# Shaping a minibinder against a bacterial acetyltransferase

A lone tryptophan sits in a loop of this binding site, which also offers several tyrosines and strands bearing both hydrophobic and acidic side chains. The target is [ribosomal protein bS18]-alanine N-acetyltransferase from Methylophilaceae, and the binder has 72 residues, forming three helices and a tail.

Target sequence: MRMEDLDTIMAIEQHIYPYPWTRGNFKDALNSGYSAWLLMHNEAIIGYSLMMLVLDEAHLLNLSIAKAYQKQGLGRYLLEYMVEIAKNNQMANMFLEVRPSNLSAIALYENMGFNEMAIRRGYYPAANGREDAVLMGLAL

Starting binder: SAIDRMREEAERFIAAARRNLSPEMRRAFARLARRFSEVFRSLSSPEDKEALRRLFRQFFADFMQISGFPPQ

The predicted pose of the binder on its target:
């Protein structure tokens, strides 16, 4: 992922999320040296993912597939790639936060071997207040 | 201790970020995270390493909540 990709990434991000990252968030991630990758189909960006490698831990920050390409196993494909990068960087664990209401993402993470570790109350913005986060972890 | 110093710095950082989040604060988060990794490499005790992991996870979670959270 590079700065010139951000126009396409922002179009996807704003289309698929009610509370998207800003362009500034993506810029700061790239300028901070986060592990940031694209999923490409015929030279088109159809997905992207970012993780932060700190201590011996990988923190998955964003895993996104363009709406037209969702529900085709591409989220798992991209997540498997991110797991391999974390392993190749000798990370011991991968962590993420996910909304309990995001049942498809939770199913993906459970099928990959992630386990629930904690609940973080009121973590996410929501239409009628706040939504909790589920912290999940995967041993690498 | 190094862990106590990291805790104090992380707490001050989070308090400042809650008052006014800026691009400088987002960059400073990345610098502080690198310092966590430096301290981690200097620790020999498994108990101290685990304490620093727990501290970083809380620091990370607090900052992500302030700065705009990964949309999952």
């Amino acid at each position: 992922m590079r700065m010139e990709d951000l126009d396409t990434i922002m179009a996807i991000e704003q289309h698929i999320y009610p509370y998207p990252w800003t362009r500034g968030n993506f810029k700061d991630a790239l300028n901070s040296g986060y592990s940031a990758w694209l999923l490409m189909h015929n030279e088109a960006i159809i997905g992207y993912s970012l993780m932060m490698l700190v201590l011996d831990e990988a923190h998955l920050l964003n895993l996104s597939i363009a709406k037209a390409y969702q529900k085709q196993g591409l989220g798992r494909y991209l997540l498997e790639y991110m797991v391999e990068i974390a392993k190749n960087n000798q990370m011991a664990n991968m962590f993420l936060e996910v909304r309990p209401s995001n049942l498809s993402a939770i199913a993906l993470y459970e099928n990959m071997g992630f386990n629930e570790m904690a609940i973080r109350r009121g973590y996410y913005p929501a239409a009628n207040g706040r939504e909790d986060a589920v912290l999940m972890g995967l041993a690498l | 201790s190094a862990i106590d110093r990291m805790r104090e710095e992380a707490e001050r950082f989070i308090a400042a970020a809650r008052r006014n989040l800026s691009p400088e604060m987002r960059r400073a988060f990345a610098r502080l995270a690198r310092r966590f990794s430096e301290v981690f490499r200097s620790l020999s005790s498994p108990e101290d390493k685990e304490a620093l992991r727990r501290l970083f996870r809380q620091f990370f979670a607090d900052f992500m909540q302030i700065s705009g959270f990964p949309p999952q």

All structures here are computed, and outcomes are estimated from their interfaces rather than measured. Each candidate mutates the incumbent, the best binder so far, so mutated positions always belong to the binder.

## Candidate 1

Binder Phe36, in helix 2, only grazes target Leu55. Is phenylalanine 36 to valine worth pursuing for binding?

Prediction: No, it binds far worse. Valine also grazes that leucine, while the binder's tail shifts and its Pro70 leaves target Trp21. Local contacts do not explain the loss; the ring may support the binder's fold.

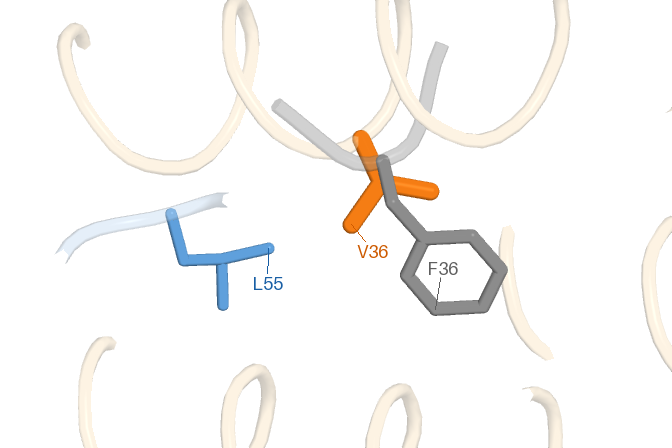
Phenylalanine 36 to valine beside target Leu55, with the old side chain gray, the new one orange and the target blue. Throughout, dashed lines are the polar contacts of just the one model drawn; the text follows the consensus of the predictions, so the two can differ.

## Candidate 2

In the tail, Phe69 rests against target Tyr123 and Tyr124, and Pro70 against target Trp21. Do phenylalanine 69 to methionine and proline 70 to glutamine make a better binder than the incumbent?

Prediction: Yes, this is the better binder, and both mutations carry forward. The positions trade partners. Met69 meets target Trp21 and Asn25, while Gln70 lies against both tyrosines and makes backbone-mediated hydrogen bonds with target Trp21 and Tyr123. The added bonds probably seat the tail better, though neither mutation can be credited alone.

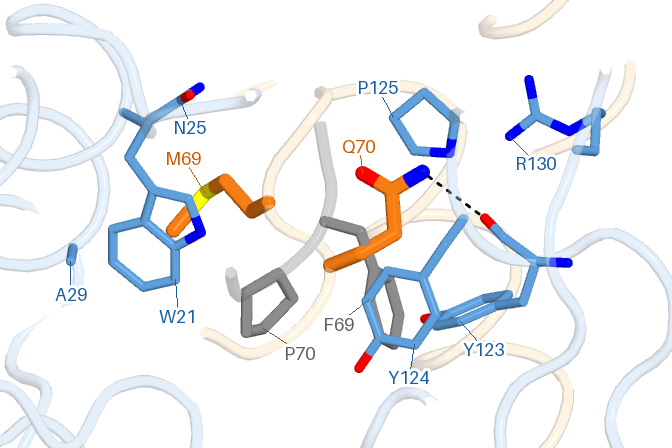
Phenylalanine 69 to methionine and proline 70 to glutamine, with target Trp21, Asn25, Tyr123 and Tyr124.

## Candidate 3

Phe40, in helix 2, contacts target Leu55 and Asp56; the tail's Pro71 contacts target Leu61, Glu97 and Tyr124. Is the effect on affinity of phenylalanine 40 to lysine plus proline 71 to glutamate positive, negative or null?

Prediction: Strongly negative, although Lys40 forms a salt bridge with target Asp56 and Glu71 hydrogen-bonds to target Tyr109. Losing the ring, or placing an acid against target Glu97, may outweigh these gains.

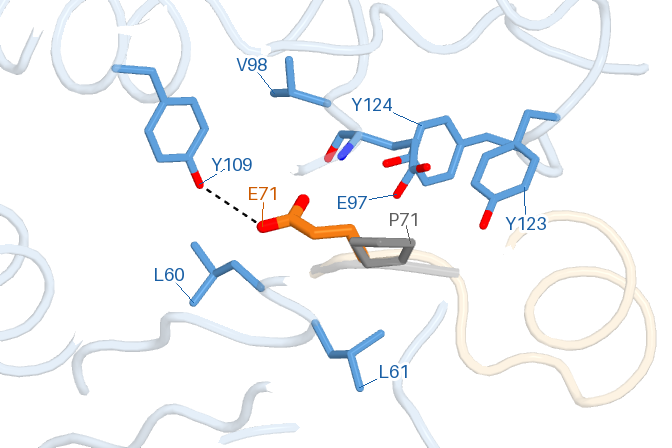
Proline 71 to glutamate, with target Leu61, Glu97 and Tyr109.

## Candidate 4

Phe60, in helix 3, lies on target strand residues Met52, His59 and Leu61. Is phenylalanine 60 to arginine worth pursuing?

Prediction: Yes, it binds better and becomes the incumbent. Arginine keeps those contacts, adding a hydrogen bond to target His59 and a salt bridge to target Glu97. Its hydrocarbon stem appears to stand in for the ring, while its charged tip gains enough to offset nearby target Arg120.

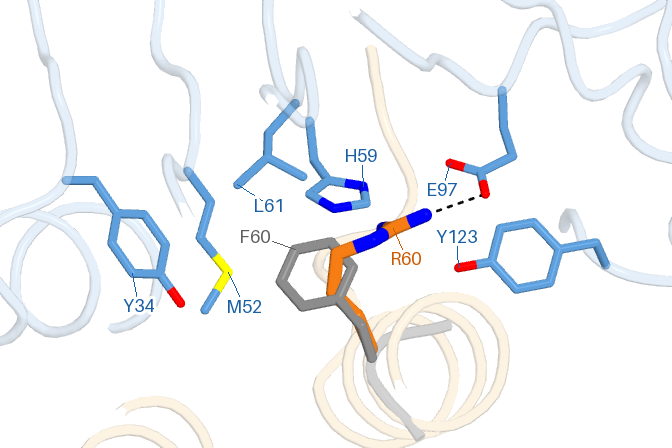
Phenylalanine 60 to arginine, with target Met52, His59, Leu61 and Glu97.

## Candidate 5

Arg60 now pairs with target Glu97, which Pro71 also touches. Do arginine 60 to leucine and proline 71 to lysine improve on the incumbent?

Prediction: No, they are on par. Binder Leu60 still touches target Met52 and His59 but forfeits the salt bridge, while Lys71 lies against target Glu97 and hydrogen-bonds to target Tyr109. A gain at one position may balance a loss at the other.

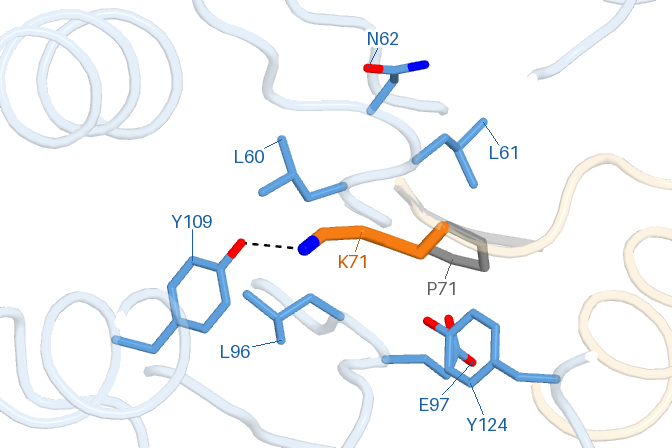
Proline 71 to lysine, with target Leu60, Glu97 and Tyr109.

## Candidate 6

Gln65, in helix 3, hydrogen-bonds to the target backbone at Gly122 and Tyr123. The terminal Gln72 nestles among target Tyr17, Trp21 and Asn62, bonding to target Glu13 and the target backbone at Tyr19, Leu61 and Leu63. How do glutamine 65 to serine and glutamine 72 to phenylalanine affect affinity?

Prediction: The effect is strongly negative. Ser65 keeps the bond to target Tyr123 but not Gly122, and Phe72 makes only glancing contacts. Lost hydrogen bonds at either position could be responsible.

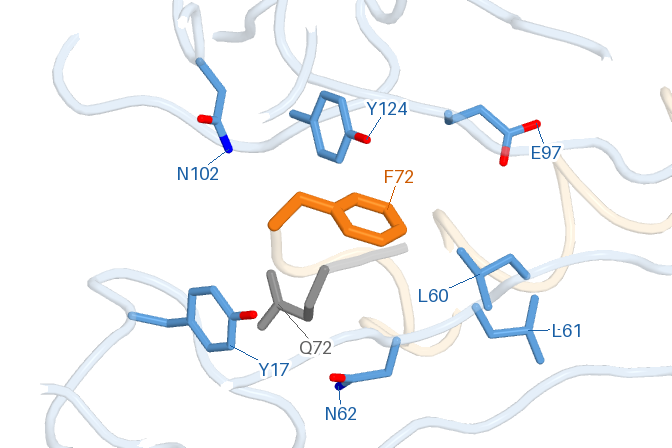
Glutamine 72 to phenylalanine, with target Tyr17, Asn62 and Glu97.

## Candidate 7

Ala61, in helix 3, touches target Arg120 and Tyr123. Is alanine 61 to leucine worth pursuing?

Prediction: Not for binding, which is essentially unchanged. The leucine contacts target Glu97 and Tyr123, and target Arg120 switches from binder Gln58 to binder Asp62. The extra bulk seems to fit without net benefit.

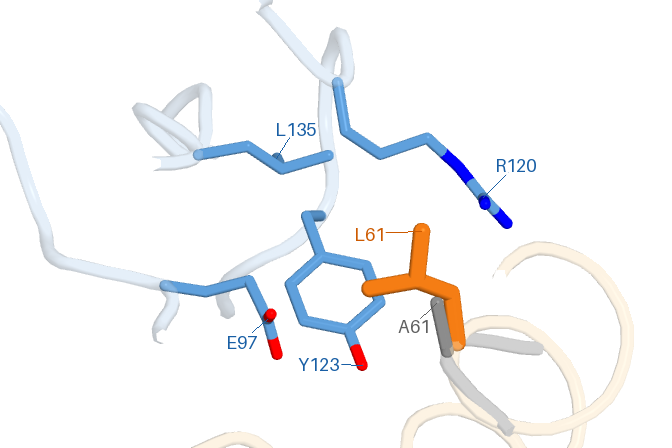
Alanine 61 to leucine, with target Glu97, Arg120 and Tyr123.

## Candidate 8

Arg53, in helix 3, forms a salt bridge with target Asp56 and leans on target Leu55 and Glu57; Gln72 holds its hydrogen-bond network. Do arginine 53 to glycine and glutamine 72 to phenylalanine give a better binder?

Prediction: No, a much poorer one. Phe72 finds packing against target Tyr17, Leu61, Asn62 and Tyr109, but the network and the salt bridge disappear. Glycine may also loosen the helix.

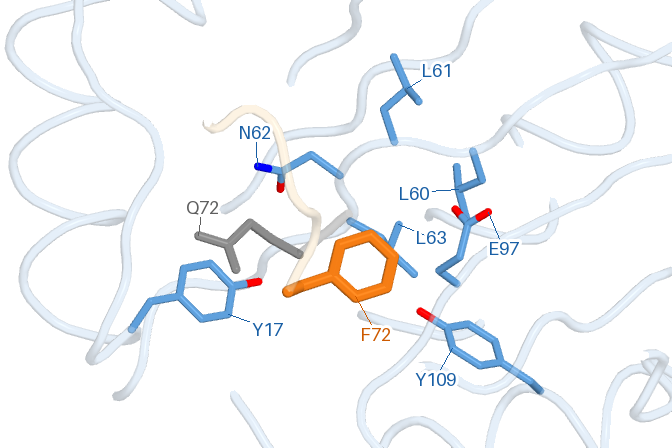
Glutamine 72 to phenylalanine, with target Tyr17, Leu61 and Tyr109.

## Candidate 9

In helix 2, Arg26 pairs with target Asp28, and Ala33 scarcely reaches target Met52 and Val54. Is the effect of arginine 26 to phenylalanine plus alanine 33 to valine positive, negative or null?

Prediction: Null. Phe26 touches the aspartate without a salt bridge, while Val33 settles against both hydrophobic residues. Closer packing may compensate for the lost charge pair.

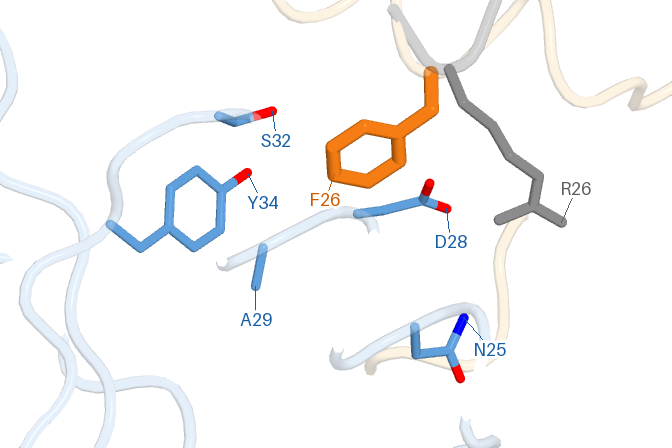
Arginine 26 to phenylalanine, with target Asn25, Asp28 and Ser32.

## Candidate 10

The Gln72 side chain bonds to target Glu13 and Tyr19. Is glutamine 72 to glycine worth pursuing?

Prediction: No, it binds worse. Glycine makes only a backbone hydrogen bond to target Arg99. Even the main-chain bonds to target Leu61 and Leu63 vanish, suggesting that glutamine's side chain positions the whole terminus.

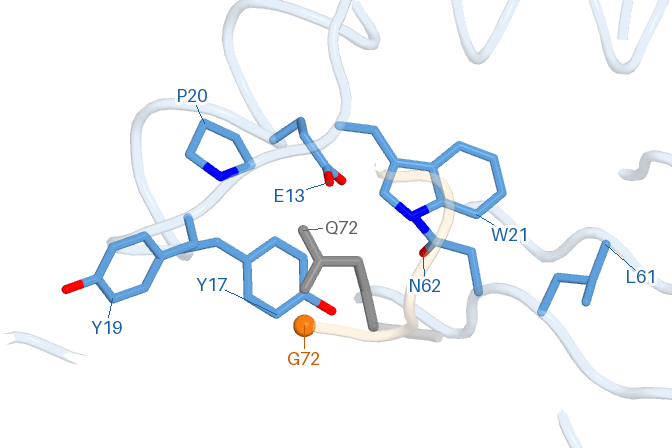
Glutamine 72 to glycine, with target Glu13, Tyr19 and Trp21.

## Candidate 11

Ser37, in helix 2, hydrogen-bonds to the backbone of target Leu55. Does serine 37 to asparagine beat the incumbent?

Prediction: No, they are on par. Asparagine makes the same bond, so either small polar side chain apparently serves.

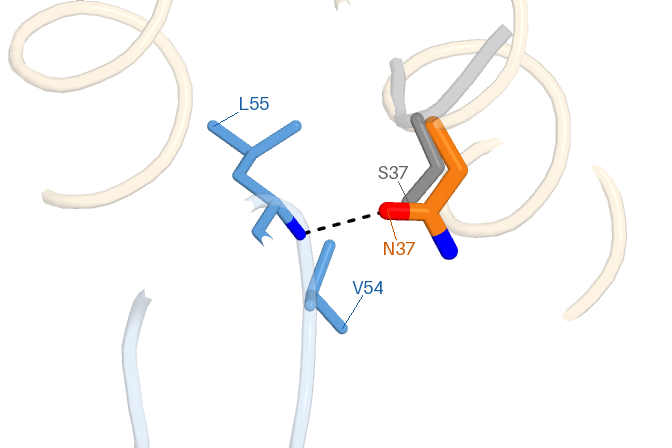
Serine 37 to asparagine, with target Val54 and Leu55.

## Candidate 12

Gln58, in helix 3, hydrogen-bonds to target Arg120, and Gln72 to target Glu13. What do glutamine 58 to isoleucine and glutamine 72 to glutamate do to affinity?

Prediction: The effect is strongly negative. Ile58 loses its bond, and Glu72 abandons the network for a salt bridge with target Arg99. Glutamate has glutamine's shape but lacks its amide donor and would repel target Glu13, which plausibly contributes.

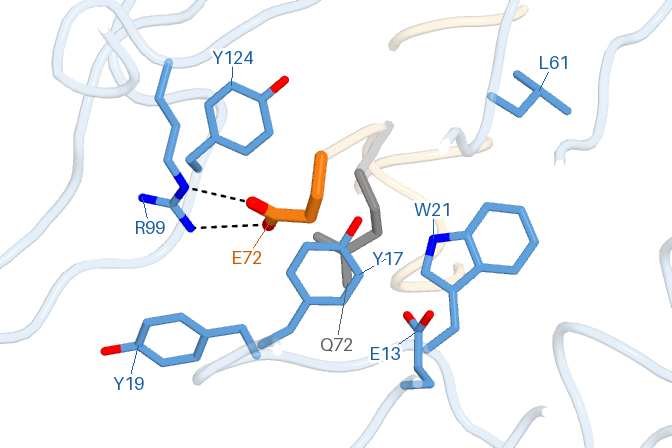
Glutamine 72 to glutamate, with target Glu13, Tyr17 and Arg99.

## Candidate 13

Phe13, in helix 1, has no lasting contact with the target; Gln70 engages target Trp21, Tyr123 and Tyr124. Is phenylalanine 13 to leucine with glutamine 70 to glutamate worth pursuing?

Prediction: Not for binding, which stays about the same. Glu70 remains against the tyrosines and exchanges a hydrogen bond to target Tyr123 for a salt bridge with target Arg130, perhaps an even trade.

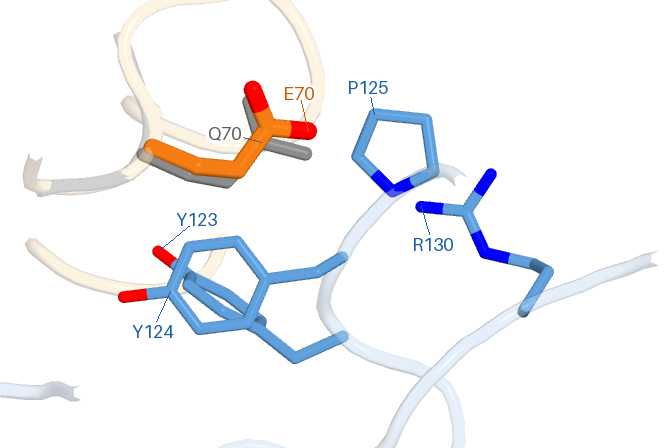
Glutamine 70 to glutamate, with target Tyr123, Tyr124 and Arg130.

## Candidate 14

Arg53 spans target Leu55, Asp56 and Glu57. Does arginine 53 to proline make a better binder?

Prediction: No, a far poorer one. Proline only brushes target Glu57, and binder Arg26 and Phe29 lose their partners too. Beyond removing a salt bridge, proline probably distorts the helix and shifts the binder's seating.

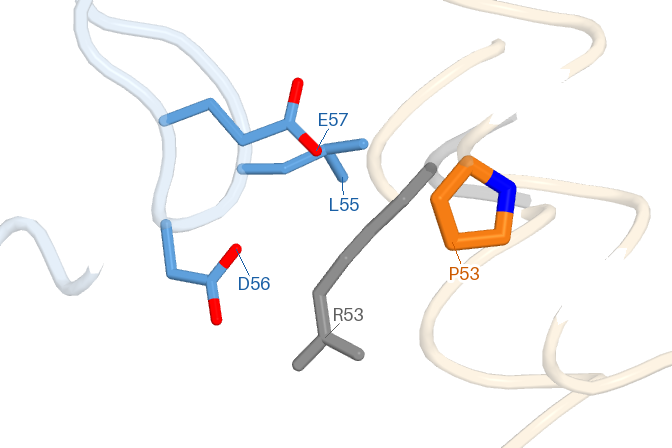
Arginine 53 to proline, with target Leu55, Asp56 and Glu57.

## Candidate 15

Binder Arg57, in helix 3, pairs with target Glu57 and rests on target Phe95. Is the effect of arginine 57 to lysine positive, negative or null?

Prediction: Null. Lysine keeps both the salt bridge and the aromatic contact, so a long, positive side chain seems sufficient.

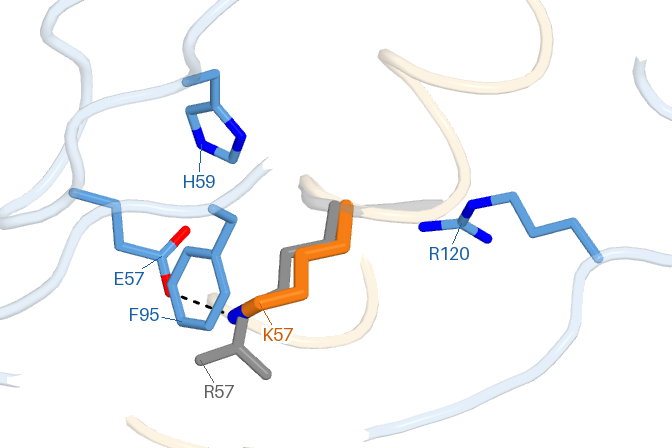
Arginine 57 to lysine, with target Glu57 and Phe95.

## Candidate 16

Binder Leu52, in helix 3, just skims target Leu55. Is leucine 52 to aspartate worth pursuing?

Prediction: Not for binding; it is about unchanged. Aspartate skims the same residue, and the position is probably peripheral enough to tolerate a charge.

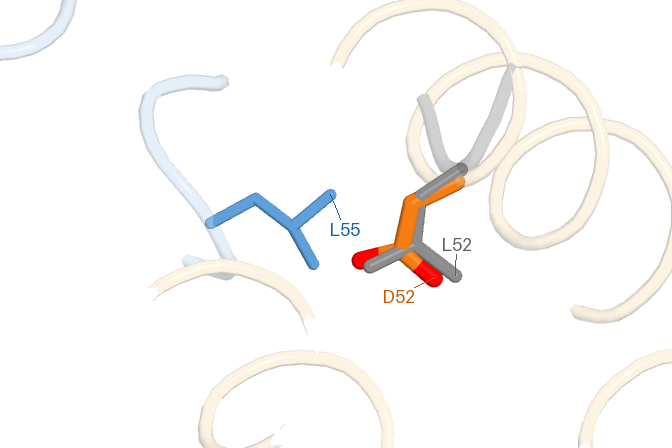
Leucine 52 to aspartate, with target Leu55.

## Candidate 17

Arg57 contacts target Glu57 and Phe95, and Gln58 bonds to target Arg120. Do arginine 57 to lysine and glutamine 58 to methionine outdo the incumbent?

Prediction: No, they are on par. Lysine again keeps its partners, while Met58 has none that persist. The bond to target Arg120 looks dispensable, pointing to position 72 as the likelier problem in candidate 12.

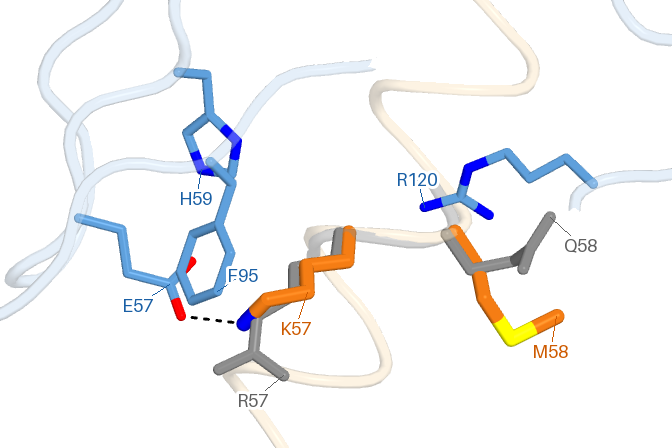
Arginine 57 to lysine and glutamine 58 to methionine, with target Glu57, Phe95 and Arg120.

## Candidate 18

Ala61 touches target Arg120 and Tyr123, and Gln72 sits among target Glu13, Tyr17 and Trp21. How do alanine 61 to isoleucine and glutamine 72 to tryptophan affect affinity?

Prediction: The effect is negative. Ile61 reaches target Glu97 and Leu135, while Trp72 lies against target Tyr17, Pro18, Tyr19 and Arg99 without hydrogen bonds. Since position 61 tolerates leucine, the lost terminal network is the more probable cause.

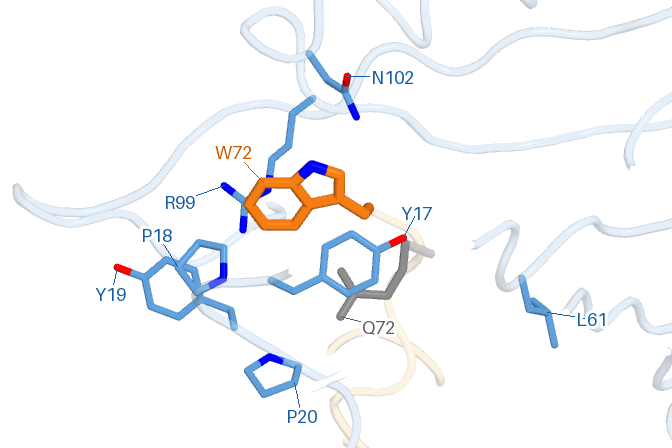
Glutamine 72 to tryptophan, with target Tyr17, Pro18, Tyr19 and Arg99.

## What this target wants

The best design is candidate 4, predicted to bind far better than the start. It carries phenylalanine 60 to arginine, phenylalanine 69 to methionine and proline 70 to glutamine.

Final binder: SAIDRMREEAERFIAAARRNLSPEMRRAFARLARRFSEVFRSLSSPEDKEALRRLFRQFRADFMQISGMQPQ

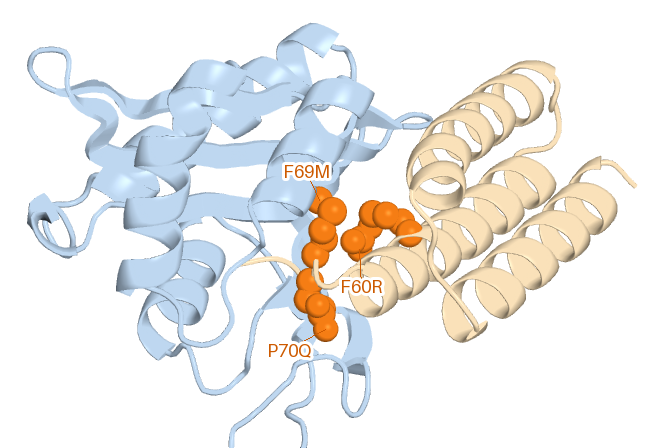
The final complex, with the target pale blue, the binder pale orange and side chains that differ from the start as orange spheres.

The predictions favor long, positive side chains along helix 3: Arg53 facing target Asp56, arginine or lysine at 57 facing target Glu57, and Arg60 crossing the strands to target Glu97. Around them, the best design keeps Phe29, Phe40 and Phe56 on the patch formed by target Met52, Val54 and Leu55, with a small hydrogen-bonding residue at binder position 37.

In the tail, they favor Met69 together with Gln70 against target Trp21, Tyr123 and Tyr124, though glutamate at 70 appears tolerated. Position 72 is best served by glutamine, whose neutral amide can bond to both target Glu13 and the target backbone.

The predictions argue against glycine, glutamate or aromatic residues at binder position 72, helix breakers at 53, valine at 36, and Lys40 combined with Glu71. Binder positions 52, 58 and 61 appear more forgiving.